Student: Our target is the pyocin activator protein PrtN from a Gammaproteobacteria bacterium, perhaps one domain of it: MSQTEILLHEMDTAEYLIKKYQSLHLSVSQLADVLHYKSAASLRTAISAETCPVPTFKIAGKRVADVRDVAEYLDQARATSRQRAAFP
The starting antibody, VH then VL, each numbered straight along its chain: VH: QVQLQQSGAELVKPGASVKLSCTPSGFSLTKRPMQWVKQRPEQGLEWIGRIYAKLGSIKYDPKFQGKATITADTSSNTAYLQLSSLTSEDTAVYYCASYKFRILKVEFTVYWGQGTTVTVSS VL: DIEMTQSPSSLGVSVGEKVTMSCKSSQNLFFDFLNKNLLAWYQQKPGQSPKLLIYWASNRDSGVPDRFTGTGSGTDFTLTISSVKAEDLAVYYCQQLFSEPKTFGAGTKLELK

Modelled complex:
Amino acid sequence: MSQTEILLHEMDTAEYLIKKYQSLHLSVSQLADVLHYKSAASLRTAISAETCPVPTFKIAGKRVADVRDVAEYLDQARATSRQRAAFP
Amino acid sequence: QVQLQQSGAELVKPGASVKLSCTPSGFSLTKRPMQWVKQRPEQGLEWIGRIYAKLGSIKYDPKFQGKATITADTSSNTAYLQLSSLTSEDTAVYYCASYKFRILKVEFTVYWGQGTTVTVSS
Amino acid sequence: DIEMTQSPSSLGVSVGEKVTMSCKSSQNLFFDFLNKNLLAWYQQKPGQSPKLLIYWASNRDSGVPDRFTGTGSGTDFTLTISSVKAEDLAVYYCQQLFSEPKTFGAGTKLELK
Repeated sequence: MSQTEILLHEMDTAEYLIKKYQSLHLSVSQLADVLHYKSAASLRTAISAETCPVPTFKIAGKRVADVRDVAEYLDQARATSRQRAAFP
Repeated sequence: QVQLQQSGAELVKPGASVKLSCTPSGFSLTKRPMQWVKQRPEQGLEWIGRIYAKLGSIKYDPKFQGKATITADTSSNTAYLQLSSLTSEDTAVYYCASYKFRILKVEFTVYWGQGTTVTVSS
Repeated sequence: DIEMTQSPSSLGVSVGEKVTMSCKSSQNLFFDFLNKNLLAWYQQKPGQSPKLLIYWASNRDSGVPDRFTGTGSGTDFTLTISSVKAEDLAVYYCQQLFSEPKTFGAGTKLELK
């Protein structure tokens, strides 16, 4: 595990994302990185197919995600994963 | 202001169990992990483990696996430390602590409970 | 586990003396994301909870007097008290915040001669 991944349990996820990307919003490219999609194109496909797990919207013609929504998804995904590991 | 209120002193017999509580005021238990620390008389500090209720995540130092059970009740905003099969080695002051990492300000602070003395006597 | 080694275990001092104590970790504590060493120093007086003095190896907590200075990086850390006061007589602990278990050093006890 990376240093960042080991410490994410101790840190506020939204603050982490803001510091990492220096923005309150993530671009499609940045969101693909965070969600471990192969590329921005892969994520755009998921957005079109309505399978992207995080809400996106447009600001000035550019598609973005709110850091707070991304953080909530990441926190919930970790909680669900640990719950399944304890009760398969 | 942020405070961690711990339950009162315990005098218990060997072989019994005890459950200690820690209730933060000024913030929700779901915002940060709650840590537990042991200090035997005239000894150093030992990290026992922590619970992060938001993520359902619990971690123990291997030395306390089987001795300590950490739980939380988010509805009462209270974390618990249960100690089982008590021996004289469990006689100690037990602290809860909440670490706060301020990522954007690059700051750290910690809130300590007042400590709960557990005395195991034959 | 990251082992934390503090030395000396105790020091006898006079008021006004400069004192230095050591904390060494078995692994590098530098956290790239924050550009900080994840080490804290605590002061504990008899019958009291530990009190945070220094975080990130060198940052004084709010209200901590200037005579307390943390230095060092990586695996070697130092707490210095430039001119000891009677109220500084306590046990001092370092703690690594890099990985779990978040281990403490065994402490350095500062006593009056």
How does it sit on the target?

Tutor: Both chains touch it. In VH, Pro33 and Phe101 pack on target Glu10, and Tyr52 on target His9. Lys54 forms a salt bridge with target Asp75, and Leu55 packs on target Asp75 and Arg78. Ile103 and Leu104 cover target Glu15 and Lys19. In VL, Phe31 and Phe33 lie along the target surface from Gln3 to Lys20, while Lys102 pairs with target Glu10. Bear in mind that a structure prediction model produces both the structures and the binding outcomes we discuss; none of it is measured.

Student: Does the VH L55N + VH V106Y mutant outperform the parent sequence at binding?

Tutor: No, it is predicted to underperform, so the parent sequence stays. In the parent, VH Leu55 in CDR-H2 packs on target Asp75 and Arg78, while VH Val106 in CDR-H3 only grazes target Lys19. The mutant's placement is too uncertain to read new contacts. Polar Asn may pack less well than Leu, but the two mutations are not separated.

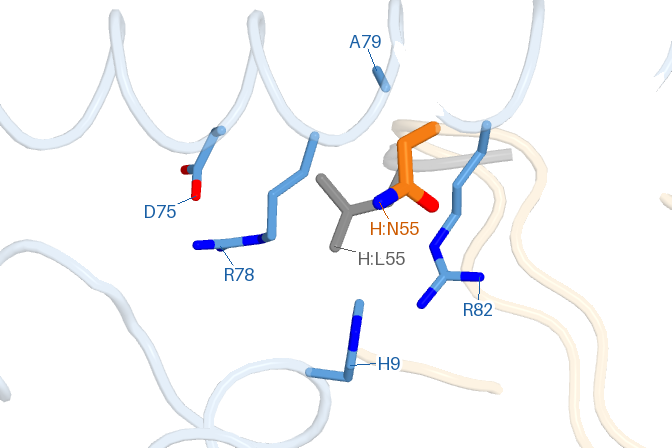
Close-up of VH L55N, with the old side chain gray, the new one orange and target His9, Asp75, Arg78, Ala79 and Arg82 blue. Only one of the repeated predictions is pictured each time, with dashes for its possible hydrogen bonds; the discussion ignores those that don't recur across predictions.

Student: Does VH L55I + VH R102L + VL F98Y leave binding unchanged?

Tutor: Yes, about unchanged by prediction, and the parent sequence is kept. VH Ile55 still packs on target Arg78 but trades Asp75 for Glu10. VH Arg102, in CDR-H3, goes from a light touch on target Glu15 to no lasting contact as Leu. VL Phe98, in CDR-L3, packs on target Gln3; Tyr98 instead makes a backbone hydrogen bond to target Thr4. VL Phe30 loses its backbone bond to Gln3. Ile is as greasy as Leu, which may be why position 55 tolerates it.

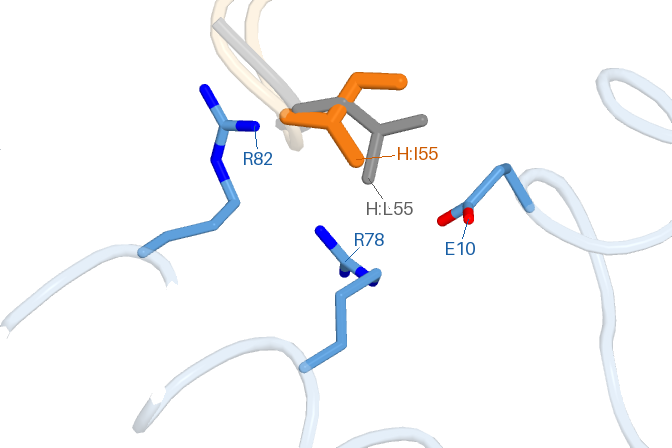
Close-up of VH L55I, with target Glu10, Arg78 and Arg82.

Student: Does the VH Y52D + VH V106E mutant gain or lose affinity for the target?

Tutor: It gains affinity in the prediction, and becomes the parent sequence. VH Tyr52, in CDR-H2, packs on target His9; Asp52 keeps that packing and adds a hydrogen bond to His9. VH Glu106 has no steady contact, where Val106 brushed Lys19. Elsewhere, VH Gln35 gains a hydrogen bond to target Glu10, while VH Leu55 loses its packing on Asp75. An acidic side chain plausibly suits the polar histidine, though the pair is only tested together.

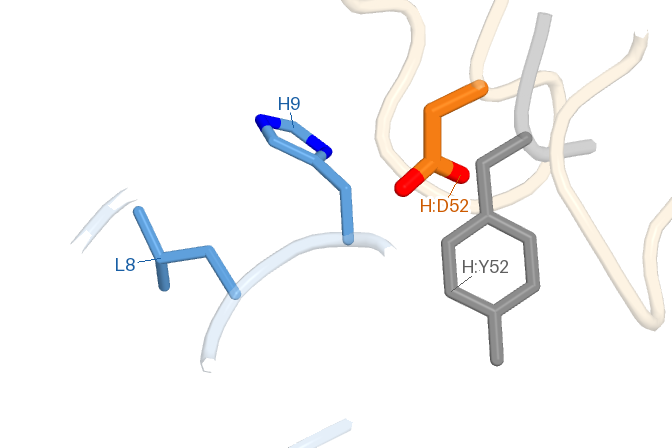
Close-up of VH Y52D, with target Leu8 and His9.

Student: In what direction, if any, would VH M34I + VH I103V move binding?

Tutor: No clear direction; predicted binding stays put, and so does the parent sequence. VH Met34, in CDR-H1, has no steady target contact before or after. In CDR-H3, VH Val103 keeps everything Ile103 has: packing on target Met11, Glu15 and Lys19, and a backbone hydrogen bond to Glu15. Val is just slightly smaller than Ile, which probably explains the match.

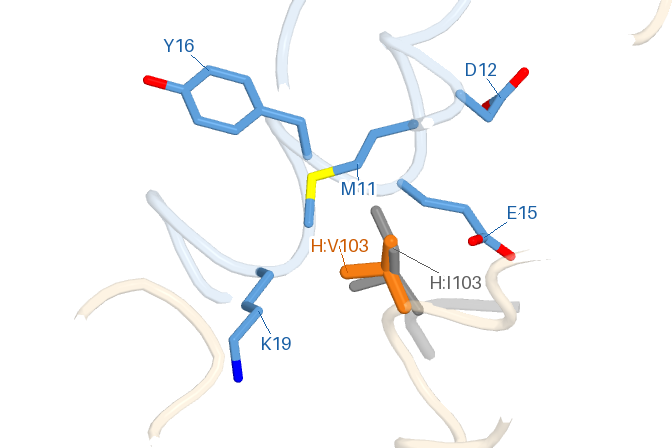
Close-up of VH I103V, with target Met11, Asp12, Glu15, Tyr16 and Lys19.

Student: True or false: VH F101H + VL L34I strengthens binding.

Tutor: False; the model expects weaker binding, and the parent sequence stands. VH His101, in CDR-H3, actually gains contacts, packing on target Leu7 as well as Glu10 and hydrogen-bonding to Glu10. But VL Ile34, in CDR-L1, merely grazes target Lys19, where Leu34 packs on Met11 and Lys19. The whole pose also shifts, and VH Asp52 and Arg50 lose their packing on target His9. Those losses may outweigh the gains; which mutation causes them is unclear.

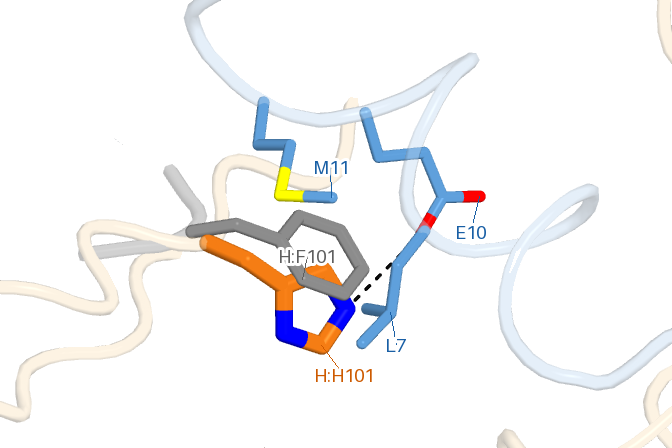
Close-up of VH F101H, with target Leu7, Glu10 and Met11.

Student: Which way does affinity move with VH I103V + VL F98L?

Tutor: Nowhere much: it is predicted to be about level, and the parent sequence is unchanged. VH Val103 again reproduces the contacts of Ile103, and VL Leu98 packs on target Gln3 as Phe98 does. VH Glu106 gains a salt bridge with target Lys19, yet the predicted outcome doesn't reflect it. Both swaps keep a greasy side chain, which likely limits the disturbance.

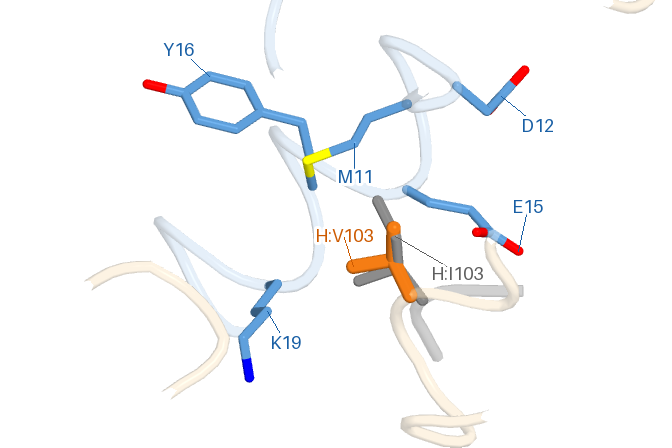
Close-up of VH I103V, paired here with VL F98L, with target Met11, Asp12, Glu15, Tyr16 and Lys19.

Student: Does the VH S57Y + VH L104G mutant outperform the parent sequence?

Tutor: No, it underperforms by a wide margin in the prediction, so the parent sequence is retained. VH Ser57, in CDR-H2, lightly touches target His9 and Arg82. VH Leu104, in CDR-H3, packs on target Glu15, Ile18 and Lys19. The model can't settle where the mutant sits. Gly has no side chain to replace Leu's packing, a likely part of the loss, but bulky Tyr57 could contribute too.

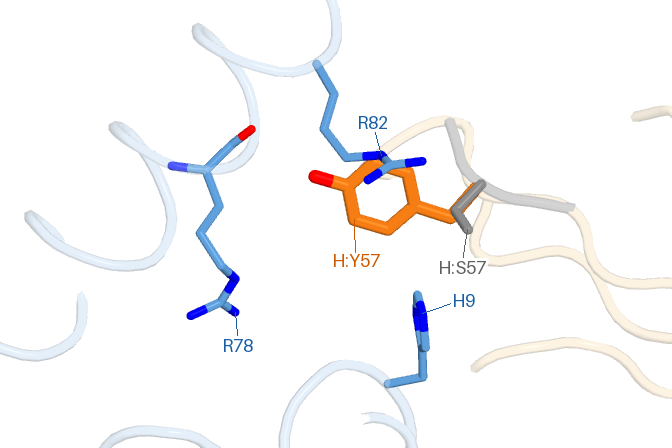
Close-up of VH S57Y, with target His9, Arg78 and Arg82.

Student: Does VH G56A + VH Y99W + VH I103V leave binding unchanged?

Tutor: No, predicted binding goes up, and this triple mutant is the new parent sequence. VH Ala56, in CDR-H2, packs on target Ala79, where Gly56 has no steady contact. VH Trp99, in CDR-H3, touches target Glu10 as faintly as Tyr99 does, and Val103 keeps the contacts of Ile103. VH Lys54 also gains a salt bridge with target Asp12, though VH Gln35 loses its hydrogen bond to Glu10. Ala's added methyl may help, but no mutation is isolated.

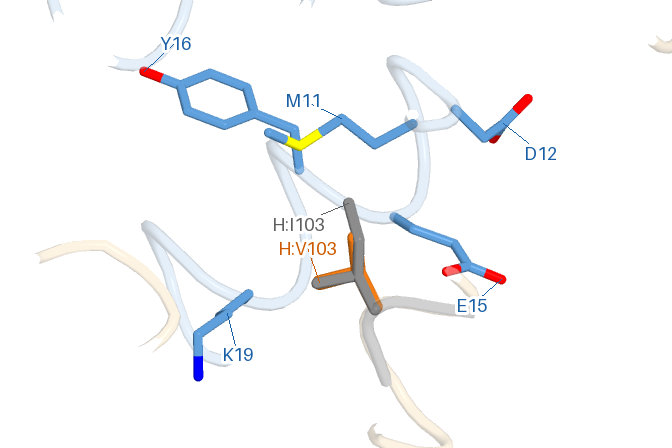
Close-up of VH I103V within the triple mutant, with target Met11, Asp12, Glu15, Tyr16 and Lys19.

Student: Does VH V103Y + VH L104Q + VL F33W gain or lose affinity?

Tutor: It loses affinity, heavily, according to the model; the parent sequence remains. All three positions are working ones. VH Val103 packs on target Met11, Glu15 and Lys19, VH Leu104 on Glu15 and Ile18, and VL Phe33, in CDR-L1, on Met11, Tyr16, Lys19 and Lys20. No reliable pose emerges for the mutant. Large Tyr in place of small Val may crowd the site, but the blame can't be divided.

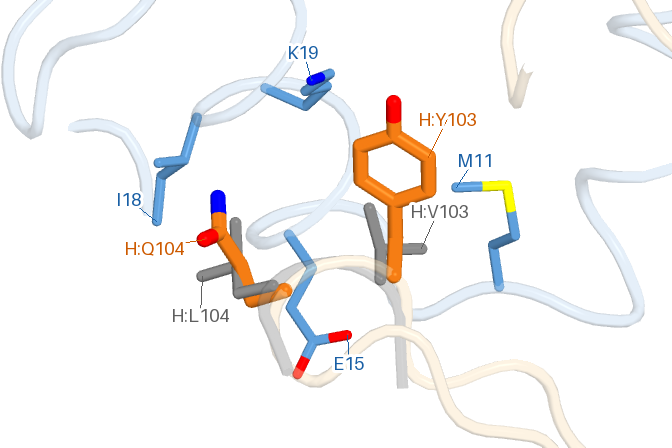
Close-up of VH V103Y and VH L104Q, with target Met11, Glu15, Ile18 and Lys19.

Student: In what direction would VH V103W + VL F31M move binding?

Tutor: Downward, and far, by prediction; the parent sequence holds. VH Trp103 keeps its packing on target Met11 and Lys19 and its backbone hydrogen bond to Glu15, but no longer packs on Glu15. VL Met31, in CDR-L1, trades target Met11 for Ile6 while keeping Gln3 and Leu7. The salt bridge from VH Lys54 to Asp12 goes as well. Trp's bulk may be a poor fit, yet these contacts don't fully explain so large a drop.

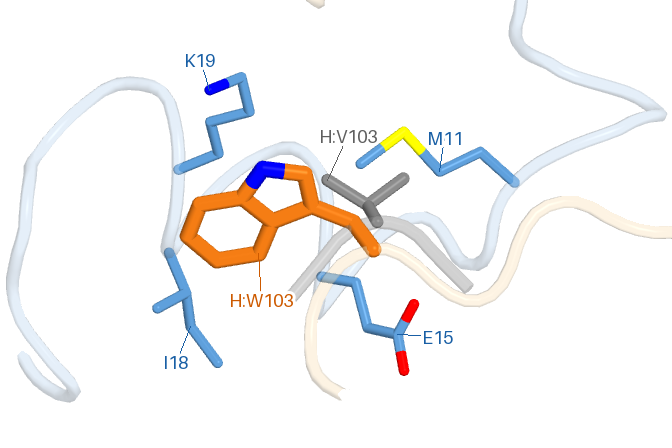
Close-up of VH V103W, with target Met11, Glu15, Ile18 and Lys19.

Student: True or false: VH P33L + VL L38D strengthens binding.

Tutor: False; binding is predicted to be far weaker, and the parent sequence carries on. VH Pro33, in CDR-H1, packs on target His9, and VL Leu38, in CDR-L1, on target Leu7. The mutant's own contacts can't be trusted. A charged Asp facing greasy Leu7 is a probable problem, though P33L is never tried without it.

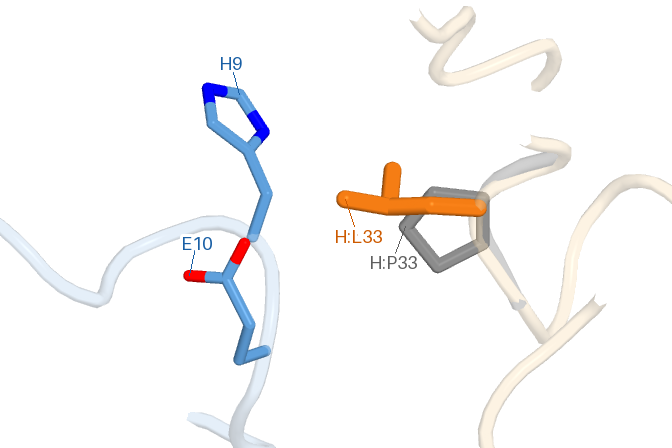
Close-up of VH P33L, with target His9 and Glu10.

Student: Which way does affinity move with VH R50I + VH L55V?

Tutor: Nowhere significant, says the prediction, so the parent sequence stays. VH Arg50, in CDR-H2, packs on and hydrogen-bonds to target His9; Ile50 only packs. VH Val55 keeps target Asp75 and Arg78, drops Leu8 and His9, and gains a backbone hydrogen bond to Arg82. VH Asp52 loses its hydrogen bond to His9 while VH Ser57 gains one, a swap that may help even things out.

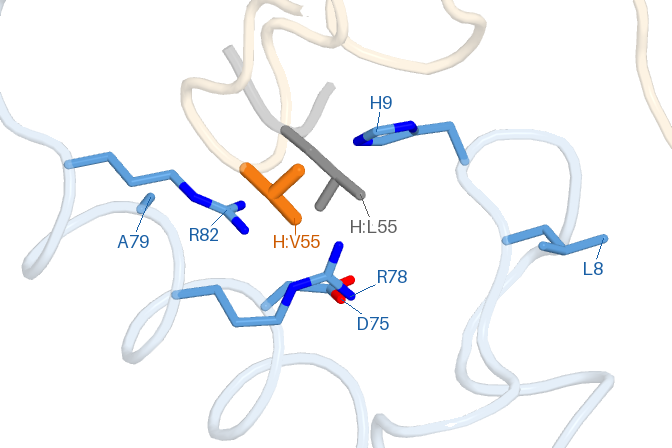
Close-up of VH L55V, with target Leu8, His9, Asp75, Arg78, Ala79 and Arg82.

Student: Does the VL F33L + VL K102S mutant outperform the parent sequence?

Tutor: No, it is predicted to underperform badly, and the parent sequence is kept. VL Phe33 packs on target Met11, Tyr16, Lys19 and Lys20, and VL Lys102, in CDR-L3, forms a salt bridge with target Glu10. The model finds no dependable arrangement for the mutant. Uncharged Ser can't make that salt bridge, a likely cost, but losing the aromatic ring at 33 may matter as much.

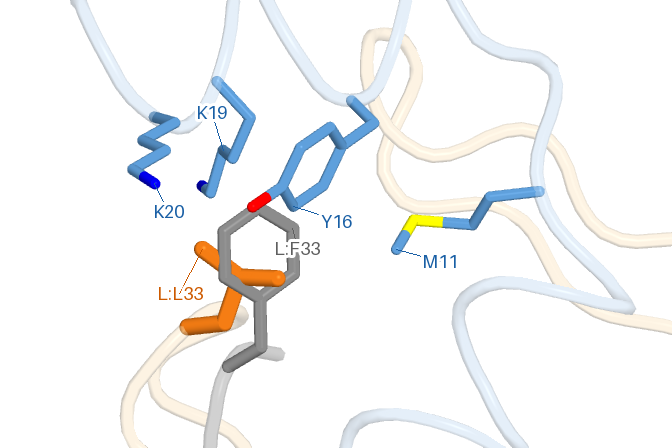
Close-up of VL F33L, with target Met11, Tyr16, Lys19 and Lys20.

Student: Does VH L55F + VL F98L leave binding unchanged?

Tutor: Yes, more or less, by prediction, and the parent sequence doesn't change. VH Phe55 keeps target Asp75 and Arg78 and adds Ala79, but gives up Leu8 and His9. VL residue 98 makes only faint contact either way. The salt bridge from VH Lys54 to Asp12 disappears. Phe is another greasy side chain, which may be why position 55 accepts it.

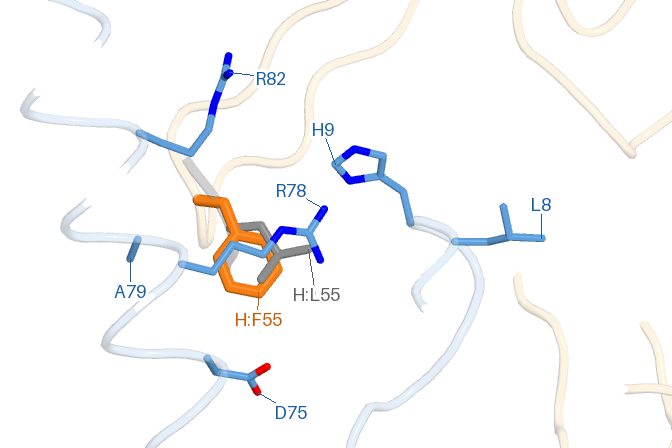
Close-up of VH L55F, with target Leu8, His9, Asp75, Arg78, Ala79 and Arg82.

Student: Does VH R102L + VL F98L gain or lose affinity?

Tutor: It gains affinity in the model, and becomes the parent sequence. The contacts hardly show why: VH Leu102 brushes target Glu15 as Arg102 does, and VL Leu98 lightly touches target Ile6 and Leu7, much like Phe98. The reason stays open, as does each mutation's share.

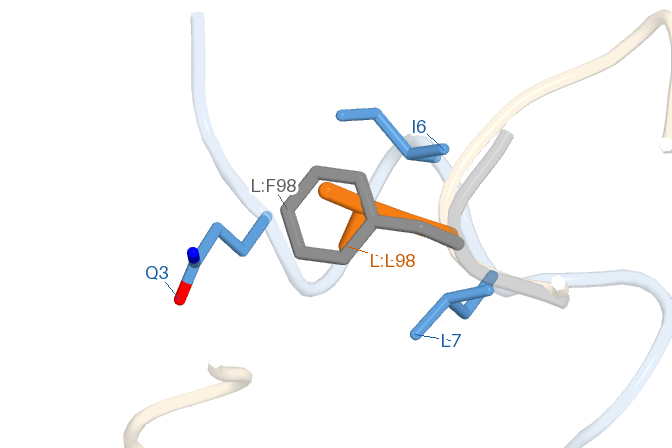
Close-up of VL F98L, with target Gln3, Ile6 and Leu7.

Student: So where do we end up?

Tutor: With this last parent sequence as the overall best, predicted to bind far better than the start. It carries VH Y52D + G56A + Y99W + R102L + I103V + V106E and VL F98L. The model is only moderately confident in its interface, and real binding is unknown.
Final design, VH then VL: VH: QVQLQQSGAELVKPGASVKLSCTPSGFSLTKRPMQWVKQRPEQGLEWIGRIDAKLASIKYDPKFQGKATITADTSSNTAYLQLSSLTSEDTAVYYCASWKFLVLKEEFTVYWGQGTTVTVSS VL: DIEMTQSPSSLGVSVGEKVTMSCKSSQNLFFDFLNKNLLAWYQQKPGQSPKLLIYWASNRDSGVPDRFTGTGSGTDFTLTISSVKAEDLAVYYCQQLLSEPKTFGAGTKLELK

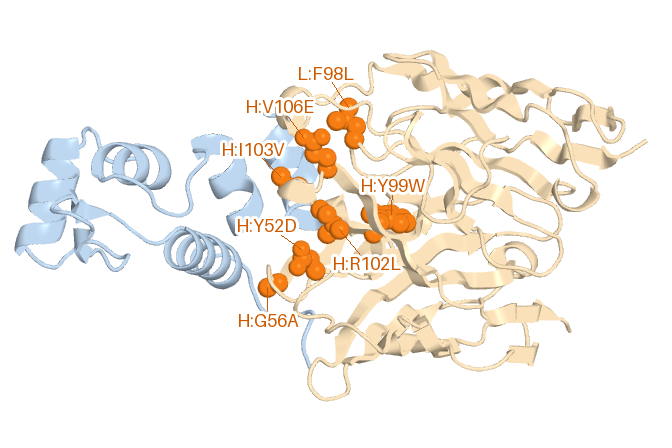
The whole final complex, target pale blue and binder pale orange, with side chains that differ from the start as orange spheres.

Student: What does this target want from a binder?

Tutor: The predictions favor an acidic or polar contact at target His9, here VH Asp52, and a greasy side chain at VH 55 over target Asp75 and Arg78. Leu, Ile, Val and Phe all seem acceptable there; Asn appears only in a losing pair. At VH 103 they favor a compact branched residue, Val or Ile, beside Met11, Glu15 and Lys19; both mutants with a large aromatic there fare far worse. They also favor keeping VH Leu104, since Gly and Gln each appear in heavy losses, and VL Phe33, since Trp and Leu do too. VL Lys102 looks worth keeping for its charge pairing with Glu10, and VL Leu38 for its greasy contact with Leu7. Because these losses come from combined mutations, treat each as a caution rather than a verdict. VL 98 looks forgiving: Phe, Tyr and Leu all serve.